Mutating an antibody Fv against a Psychromonas DUF2799 domain-containing protein

Target, whose residues carry no prefix: MIKFYFILPFTLFLFACASTSSQTDTFIASSDWQALGTYDGSEGLPEKSQSTLQELSNRSNGGEVDYKKYQDSYLAAVTIYCKPTNANMLALLGKPYLHACDRFPNGLFFYQDYINALRNNSSR

Starting Fv, with heavy (H:) and light (L:) chains each numbered sequentially: VH: QVHLEESGGGLVKPGGSLRLSCVASGFTFSSYIMSWIRQAPGKGLEWLSYILSNGSYTSNADSMKGRFTISRDNARSSLYLQVHSLRVEDTAVYYCARLARDDEDGSPFFDHWGQGTLVTVSS VL: QSALTQPPSASGTPGQRVTISCSGSSSNIGSYQVHWYQQLPGTAPKLLIYSNNKRPSGVPDRFSGSRSGTSASLAISGLRSEDEADYYCAAHEGDNPYDVFGTGTKVTVL

Structure prediction before any mutation:
């Protein structure tokens, strides 16, 4: 039995499928809020709320949540993720765009560039 | 050389509807994000909506949701705003505007505006 | 709703320098670039300054802008009668997909 997934069916889990979340579970289990924020921002995931982080911590080690560390590292990473050239890269790699860049003034152009790049890929 | 011309405004009773139009010329309309902005008499500017260059996504101010619909017809170089359930406080000049971005930092701004079309809502 | 705060009026005589402030917060001007629009009486707004201090083609160099902290400023040197207009700043606001406008400043040439 390979475990490493969050809380739910802790025991019966899926071996390769669970590996995508295993890194964030490690950060939460060690209360590494800076690493979690950097990961979420670099992947273009939505920012987690303080209550979400506390809930995740309670389900893991119960450690104190440092939301400022999470938020500062998230903002730094998502700023890099939202550089205009990354829109084309997301489309080329077939990655979904979850609107993490809507918070920035260039967010509409980022989304337009992503959509246009998807169309170019599909016309190949 | 860039020109935007709004039309379709006029006097309408509360609860009425109008369709505002903006005809573009002097640029490749289908390459630009377009917007509607309004200005009540004696008041400032209020952003209403954006529409992506291909029409695939729109963004609207919360105050306009459910009553205003932005659309475009790239073959006719035209932008539209369908307005429903009009109220006295919707009385304003309605402008279409073209969105541009800074070449160096991607900062967005409205680089060209139409002359506006007046909508008057009065019982 | 957050709006950018501008003085309602400013005035000067021909040849003078007039400045217009635009006050915001960390969620707009403190984080994002400021644009300025000129609205001559009875006309549509026109882009005057973009990205804090950049002039589009056709805007005279007597118009200049700056941004510092949570505030921005538009300056008009060598004031002329044709500069009599309303002036609006604009900036992005927080996590919203839209810009907010300033309250507007009417410039009068005495």
């Amino acid at each position: 039995m390979i475990k490493f997934y969050f809380i739910l069916p802790f025991t019966l889990f899926l071996f390769a499928c669970a590996s995508t979340s295993s890194q964030t579970d490690t950060f939460i289990a060690s209360s590494d809020w800076q690493a979690l924020g950097t990961y979420d921002g670099s992947e273009g995931l939505p920012e987690k709320s303080q209550s979400t982080l506390q809930e995740l911590s309670n389900r893991s080690n119960g450690g104190e949540v440092d939301y400022k560390k999470y938020q500062d590292s998230y903002l730094a990473a998502v700023t890099i993720y939202c550089k205009p050239t990354n829109a084309n890269m997301l489309a080329l790699l077939g990655k979904p765009y979850l609107h993490a860049c809507d918070r920035f003034p260039n967010g509409l152009f980022f989304y337009q560039d992503y959509i246009n790049a998807l169309r170019n890929n599909s016309s190949r | 050389q860039v020109h935007l011309e709004e039309s379709g405004g006029g006097l309408v009773k509360p609860g009425g509807s109008l369709r505002l139009s903006c005809v573009a010329s002097g640029f490749t309309f289908s390459s630009y994000i377009m917007s509607w902005i309004r200005q009540a008499p004696g008041k400032g500017l209020e952003w209403l909506s954006y529409i992506l260059s291909n029409g695939s996504y729109t963004s609207n101010a919360d105050s306009m949701k459910g009553r205003f619909t932005i659309s475009r017809d790239n073959a006719r170089s035209s932008l539209y705003l369908q307005v429903h359930s009009l109220r006295v406080e919707d009385t304003a000049v309605y402008y279409c505007a073209r969105l541009a971005r800074d070449d160096e930092d991607g900062s967005p701004f409205f680089d060209h505006w139409g002359q506006g079309t007046l909508v008057t809502v009065s019982s | 709703q957050s709006a950018l705060t501008q003085p309602p009026s400013a005035s000067g005589t021909p040849g003078q320098r007039v400045t217009i402030s635009c006050s915001g917060s960390s969620s707009n001007i403190g984080s994002y670039q400021v644009h300025w629009y000129q609205q001559l009486p009875g006309t549509a707004p026109k882009l005057l300054i973009y990205s804090n201090n950049k002039r589009p083609s056709g805007v005279p160099d007597r118009f200049s802008g700056s941004r510092s902290g949570t505030s921005a400023s538009l300056a008009i040197s060598g004031l002329r009668s044709e500069d009599e207009a309303d002036y609006y700043c604009a900036a992005h606001e927080g996590d919203n997909p839209y810009d907010v406008f300033g309250t507007g400043t009417k410039v009068t040439v005495l």

Every structure and effect described here is a prediction, and none rests on a binding measurement.

1. Q: L:Gly94 in CDR-L3 only grazes Arg103. What does L:G94L do?

A: The mutant ranks better than the starting design and becomes the reference, the design on which later mutations are made and judged. Leucine also just grazes Arg103, but neighboring L:Asp95 gains a backbone-to-backbone hydrogen bond with it. Replacing a flexible glycine may steady the loop.

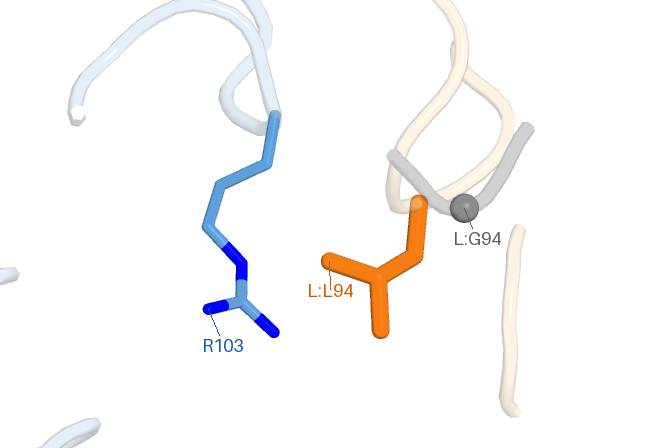
L:G94L near Arg103, with the old residue in gray, the new one in orange and target residues in blue. These views use one predicted model apiece and draw its polar contacts as dashes; only those that persist from model to model count as bonds in the text.

2. Q: H:Ala100 in CDR-H3 makes marginal contact with Phe109. How does H:A100S fare?

A: It ranks about the same and is not kept. Serine stays marginal to Phe109, so its hydroxyl probably has little to do. Contacts gained elsewhere, including a hydrogen bond from H:Tyr57 to Asp102, bring no net advantage.

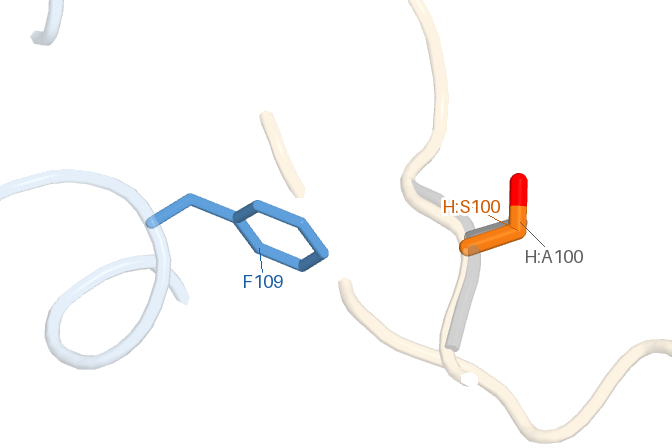
H:A100S near Phe109.

3. Q: H:Pro108 in CDR-H3 rests against Pro105 and Phe109. What follows from H:P108A?

A: The mutation is expected to hurt, and the reference stands. Alanine keeps Phe109 but loses Pro105. The proline ring may matter both as a nonpolar surface and as a restraint on the loop.

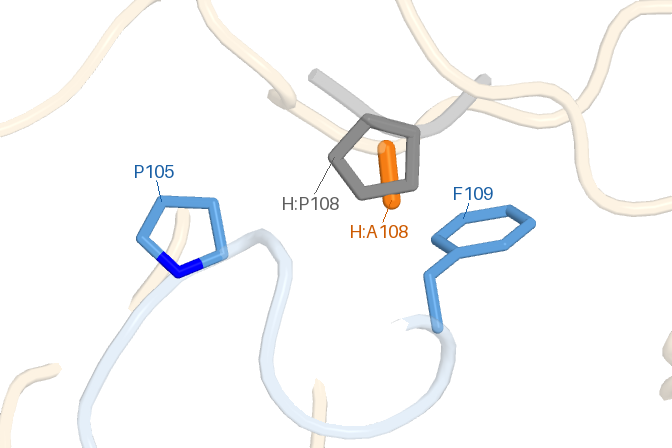
H:P108A with Pro105 and Phe109.

4. Q: H:Ile33 in CDR-H1 lies against Leu108, Phe109 and Gln112 on the target's helical surface. What is the effect of H:I33V?

A: It is computed to be neutral, and isoleucine stays. Valine loses Gln112 but holds Leu108 and Phe109, while nearby packing rearranges. A shorter branched side chain seems adequate for this hydrophobic patch.

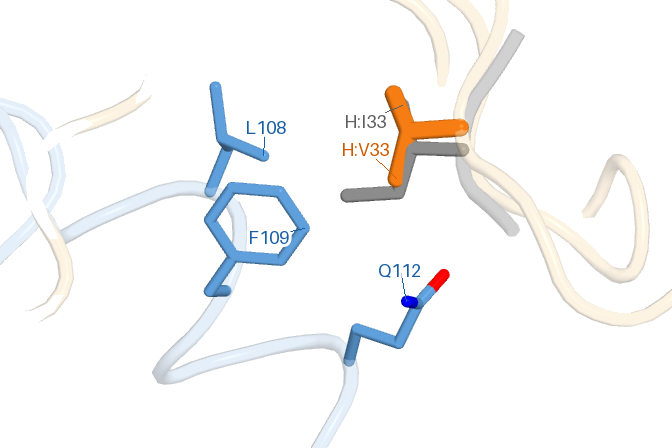
H:I33V with Leu108, Phe109 and Gln112.

5. Q: H:Arg101 in CDR-H3 leans on Phe109 and forms a salt bridge with Asp113. How does H:R101Y compare?

A: It is predicted to diminish binding sharply and is dropped. No reliable binding pose emerges, so its contacts are unknown. Tyrosine cannot supply a positive charge for Asp113, which is the likely problem.

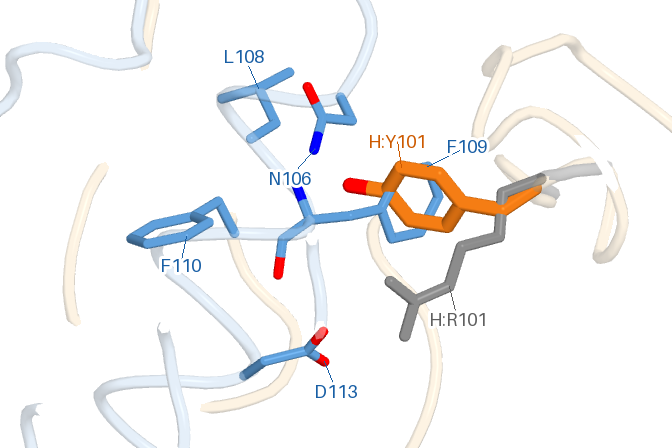
H:R101Y with Leu108, Phe109 and Asp113.

6. Q: In CDR-L3, L:His92 hydrogen-bonds to the Arg103 backbone and contacts Phe104 and Pro105, while L:Leu94 and L:Asn96 skim Arg103 and Asp102, respectively. What does L:H92I + L:L94Y + L:N96G do?

A: The mutant ranks far worse, cannot be placed with confidence and is discarded. Isoleucine lacks histidine's hydrogen-bonding ring, tyrosine adds bulk and glycine adds flexibility. Any of these could be responsible.

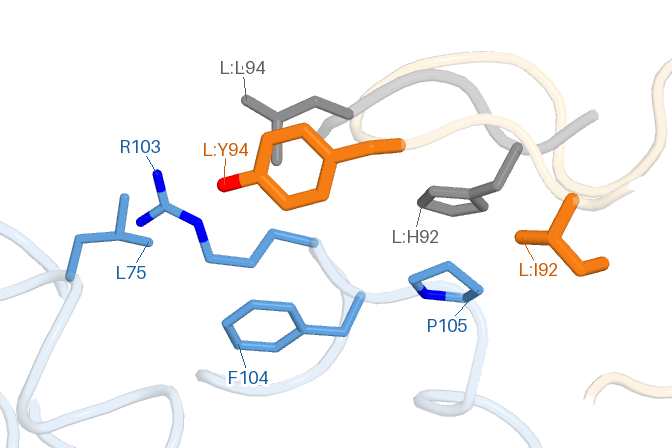
L:H92I and L:L94Y with Arg103, Phe104 and Pro105.

7. Q: L:Tyr32 in CDR-L1 sits against Pro105. What happens with L:Y32M?

A: The mutation is expected to enhance affinity and joins the reference. Methionine reaches both Phe104 and Pro105, and H:Ser53 gains a hydrogen bond to Asn116. Meanwhile, H:Pro108 leaves Pro105, and L:His92 loses its Arg103 hydrogen bond and Phe104 contact. A slimmer side chain may let the Fv settle differently against the helix.

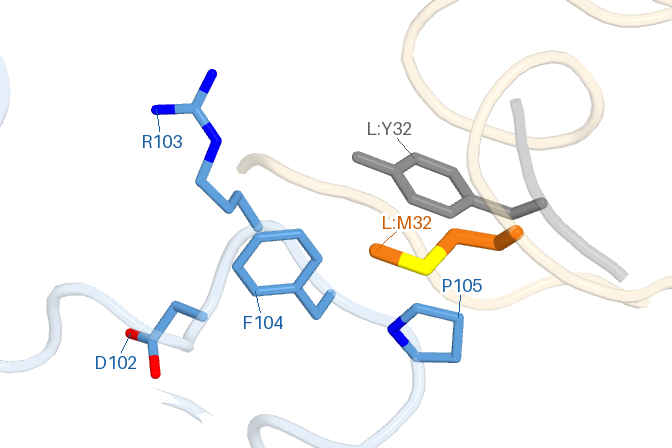
L:Y32M with Arg103, Phe104 and Pro105.

8. Q: H:Leu52 in CDR-H2 contacts Tyr111, Gln112 and Ile115. In CDR-H3, H:Asp105 brushes Pro105 and Asn106, and H:Ser107 brushes Pro105. How does H:L52K + H:D105I + H:S107R fare?

A: It is computed to be strongly unfavorable and is set aside, with no dependable pose. Lysine's charge may suit the largely nonpolar surface of Tyr111 and Ile115 poorly, although the other mutations could also contribute.

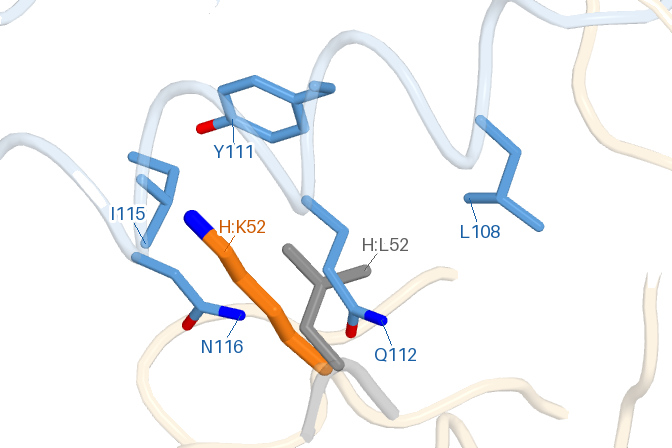
H:L52K with Tyr111, Gln112 and Ile115.

9. Q: H:Pro108 now rests on Phe109 alone. What does H:P108T do?

A: It ranks far worse, so proline stays. Threonine contacts both Pro105 and Phe109, but the pose shifts, costing the H:Ser53 hydrogen bond to Asn116 and the packing of L:Leu94 against Arg103. Together with the alanine mutant, this suggests that proline's control of loop shape matters more than reaching Pro105.

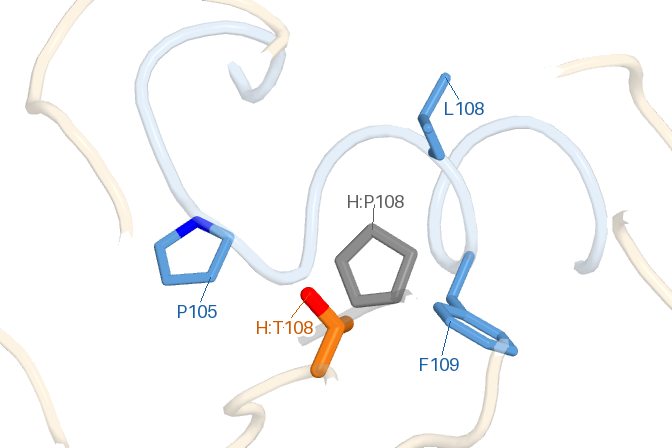
H:P108T with Pro105, Leu108 and Phe109.

10. Q: H:Ala100 still only grazes Phe109. What does H:A100S do with L:Met32 present?

A: Predicted binding is essentially unchanged, as is the reference. Serine makes the same faint contact and apparently finds no hydrogen-bond partner on the target.

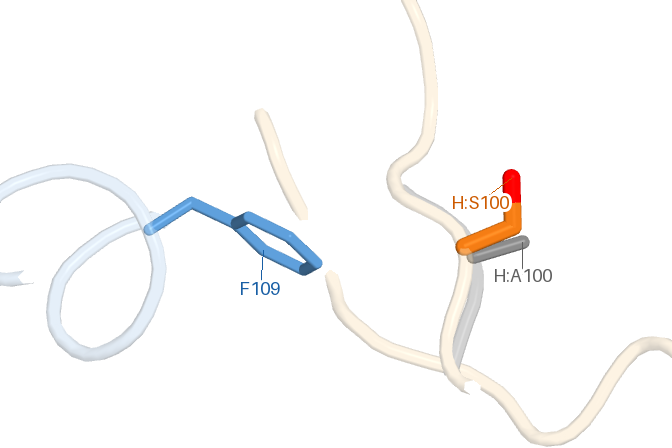
H:A100S beside Phe109.

11. Q: H:Leu52 meets Tyr111, Gln112 and Ile115, its CDR-H2 neighbor H:Tyr57 meets Tyr111, and H:Leu99 in CDR-H3 meets Phe109. What is the effect of H:L52V + H:Y57W + H:L99T?

A: The combination is expected to reduce affinity and is not kept. Tryptophan spans His99, Leu108 and Tyr111, but valine loses Gln112 and threonine hardly reaches Phe109. The shortened side chains may cost more than the larger ring returns.

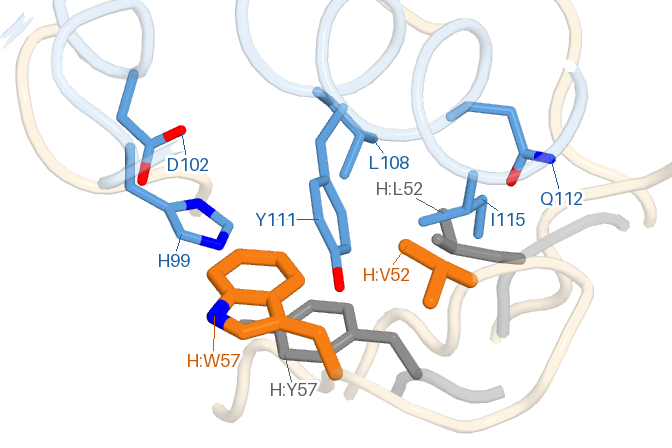
H:L52V and H:Y57W with His99, Leu108, Tyr111, Gln112 and Ile115.

12. Q: H:Asn54 in CDR-H2 contacts Arg119, H:Arg101 engages Phe109 and Asp113, and L:Met32 covers Phe104 and Pro105. How does H:N54H + H:R101F + L:M32I compare?

A: It is expected to hurt greatly, and the reference holds. No trustworthy pose is found. As with H:R101Y, an uncharged ring replaces the partner of Asp113, a plausible cause that this mutant does not isolate.

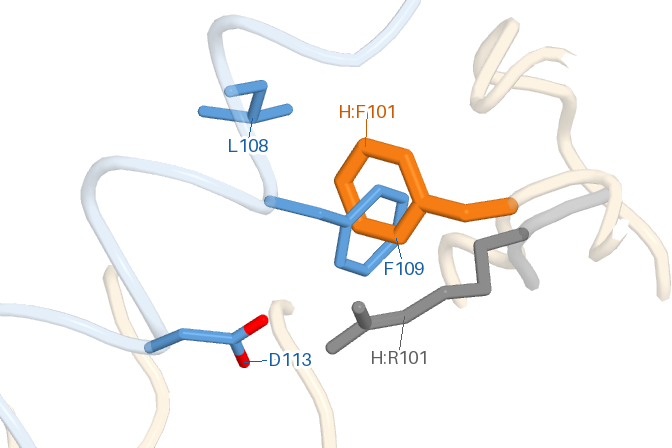
H:R101F with Leu108, Phe109 and Asp113.

13. Q: H:Tyr50 in CDR-H2 lies against Leu108, H:Gly106 in CDR-H3 skims Pro105, Asn106 and Phe109, and L:Met32 contacts Phe104 and Pro105. What follows from H:Y50L + H:G106L + L:M32I?

A: The mutant ranks far worse and is dropped. Its pose is too uncertain to explain why. Leucine might crowd the space around the former glycine, but losing the tyrosine ring or adding a branched isoleucine could matter too.

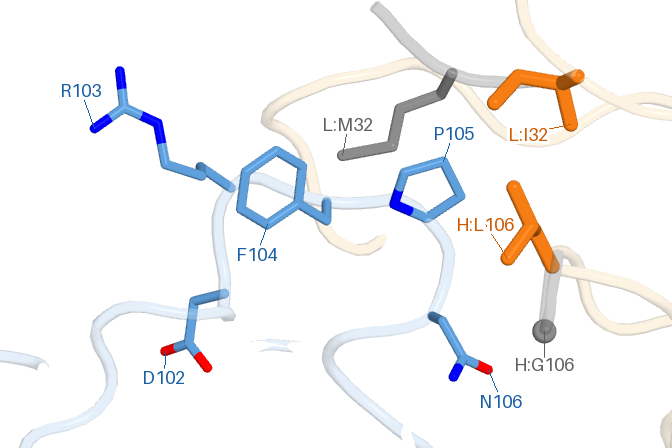
H:G106L and L:M32I with Phe104, Pro105 and Asn106.

14. Q: H:Tyr32 in CDR-H1 has no consistent target contact, H:Leu52 touches Tyr111, Gln112 and Ile115, and L:Met32 touches Phe104 and Pro105. What does H:Y32S + H:L52H + L:M32N do?

A: It is predicted to boost binding and becomes the reference. H:His52 lies against Leu108 and Tyr111 and hydrogen-bonds to Gln112, while H:Ser32 only grazes Gln112 and L:Asn32 only grazes Pro105. New hydrogen bonds link the H:Ser30 backbone to Arg119 and the H:Ser31 backbone to Gln112 and Asn116. A small serine may let CDR-H1 approach the helix, and histidine offers both a ring and polarity, but no single mutation can take the credit.

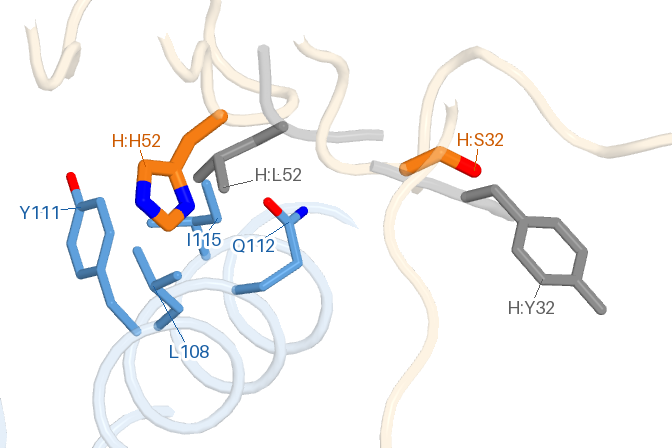
H:L52H and H:Y32S with Leu108, Tyr111, Gln112 and Ile115.

15. Q: H:Ala100 remains at the fringe of Phe109. How does H:A100S fare in this setting?

A: It ranks level with the reference and is not adopted. The contact stays faint, suggesting that either small side chain will do.

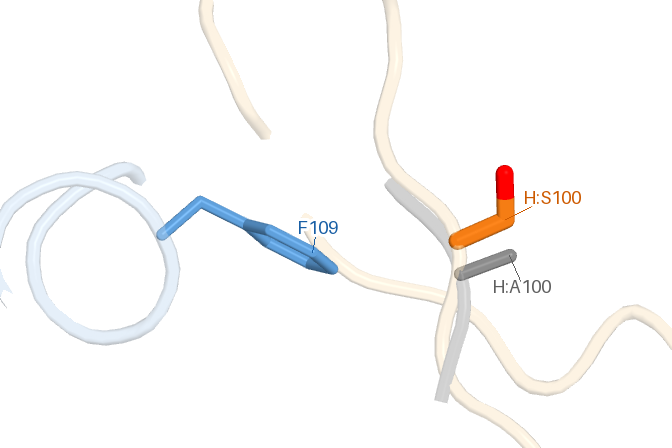
H:A100S with Phe109.

16. Q: H:Ile33 contacts Leu108, Phe109 and Gln112; H:His52 contacts Leu108 and Tyr111 and hydrogen-bonds to Gln112; H:Pro108 contacts Leu108 and Phe109. What is the effect of H:I33V + H:H52Y + H:P108A?

A: The set is computed to be highly unfavorable and is discarded. Valine loses Phe109 and alanine loses Leu108. Tyrosine reaches Ile115 but makes no hydrogen bond to Gln112, and the one between H:Asn54 and Tyr111 disappears. Earlier, H:P108A alone ranks worse and H:I33V is neutral, so removing proline probably contributes, perhaps compounded by the lost hydrogen bonds.

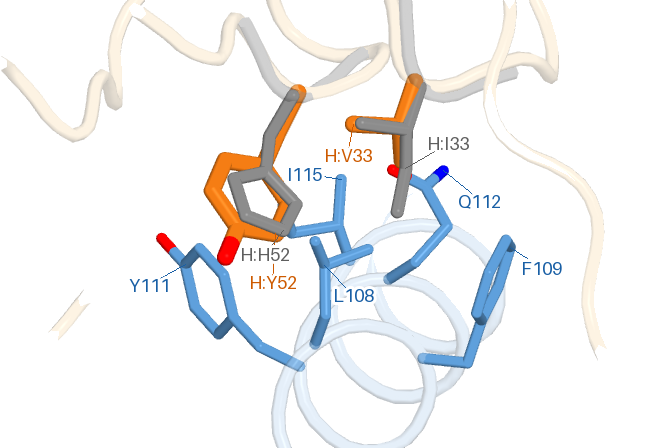
H:H52Y and H:I33V with Leu108, Phe109, Tyr111, Gln112 and Ile115.

17. Q: H:Asp105 lightly touches Pro105 and Asn106. What happens with H:D105T?

A: Expected affinity is about the same, and aspartate stays. Threonine is equally peripheral, so the charge here seems to matter little.

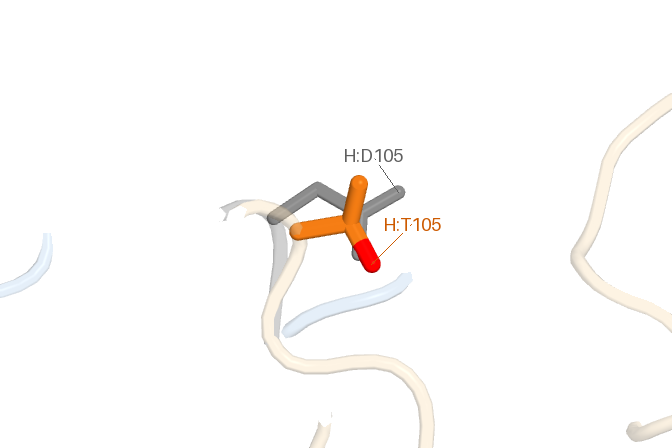
Close-up of H:D105T.

The best design overall is mutant 14, which carries H:Y32S + H:L52H + L:Y32N + L:G94L relative to the start. It ranks far better than the starting design, and its interface is predicted with moderate confidence.

Final sequence: VH: QVHLEESGGGLVKPGGSLRLSCVASGFTFSSSIMSWIRQAPGKGLEWLSYIHSNGSYTSNADSMKGRFTISRDNARSSLYLQVHSLRVEDTAVYYCARLARDDEDGSPFFDHWGQGTLVTVSS VL: QSALTQPPSASGTPGQRVTISCSGSSSNIGSNQVHWYQQLPGTAPKLLIYSNNKRPSGVPDRFSGSRSGTSASLAISGLRSEDEADYYCAAHELDNPYDVFGTGTKVTVL

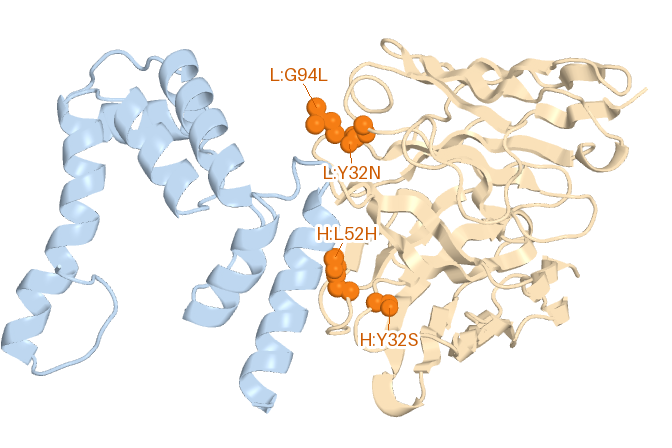
The final complex, with the target in pale blue, the Fv in pale orange and side chains that differ from the start as orange spheres.

The predictions favor a binder whose heavy chain covers the target's helical surface. Leu108 and Phe109 call for nonpolar or aromatic partners, supplied by H:Ile33, H:Tyr50, H:Leu99 and the rigid H:Pro108, while H:Tyr57 covers His99 and Tyr111. H:Arg101 provides a positive charge for Asp113. Along the polar stretch of Gln112, Asn116 and Arg119, the favored design makes hydrogen bonds through H:His52, H:Ser53 and the CDR-H1 backbone, and H:Asn54 adds one to Tyr111.

A small H:Ser32 and polar H:His52 and L:Asn32 are favored as a set, and L:Leu94 is preferred to glycine despite little direct contact. The predictions argue against replacing H:Pro108 or exchanging H:Arg101 for an aromatic residue. On the weaker evidence of combined mutations, they also discourage lysine, valine or tyrosine in place of H:His52, shortening H:Leu99, enlarging H:Gly106 and remodeling CDR-L3 around L:His92.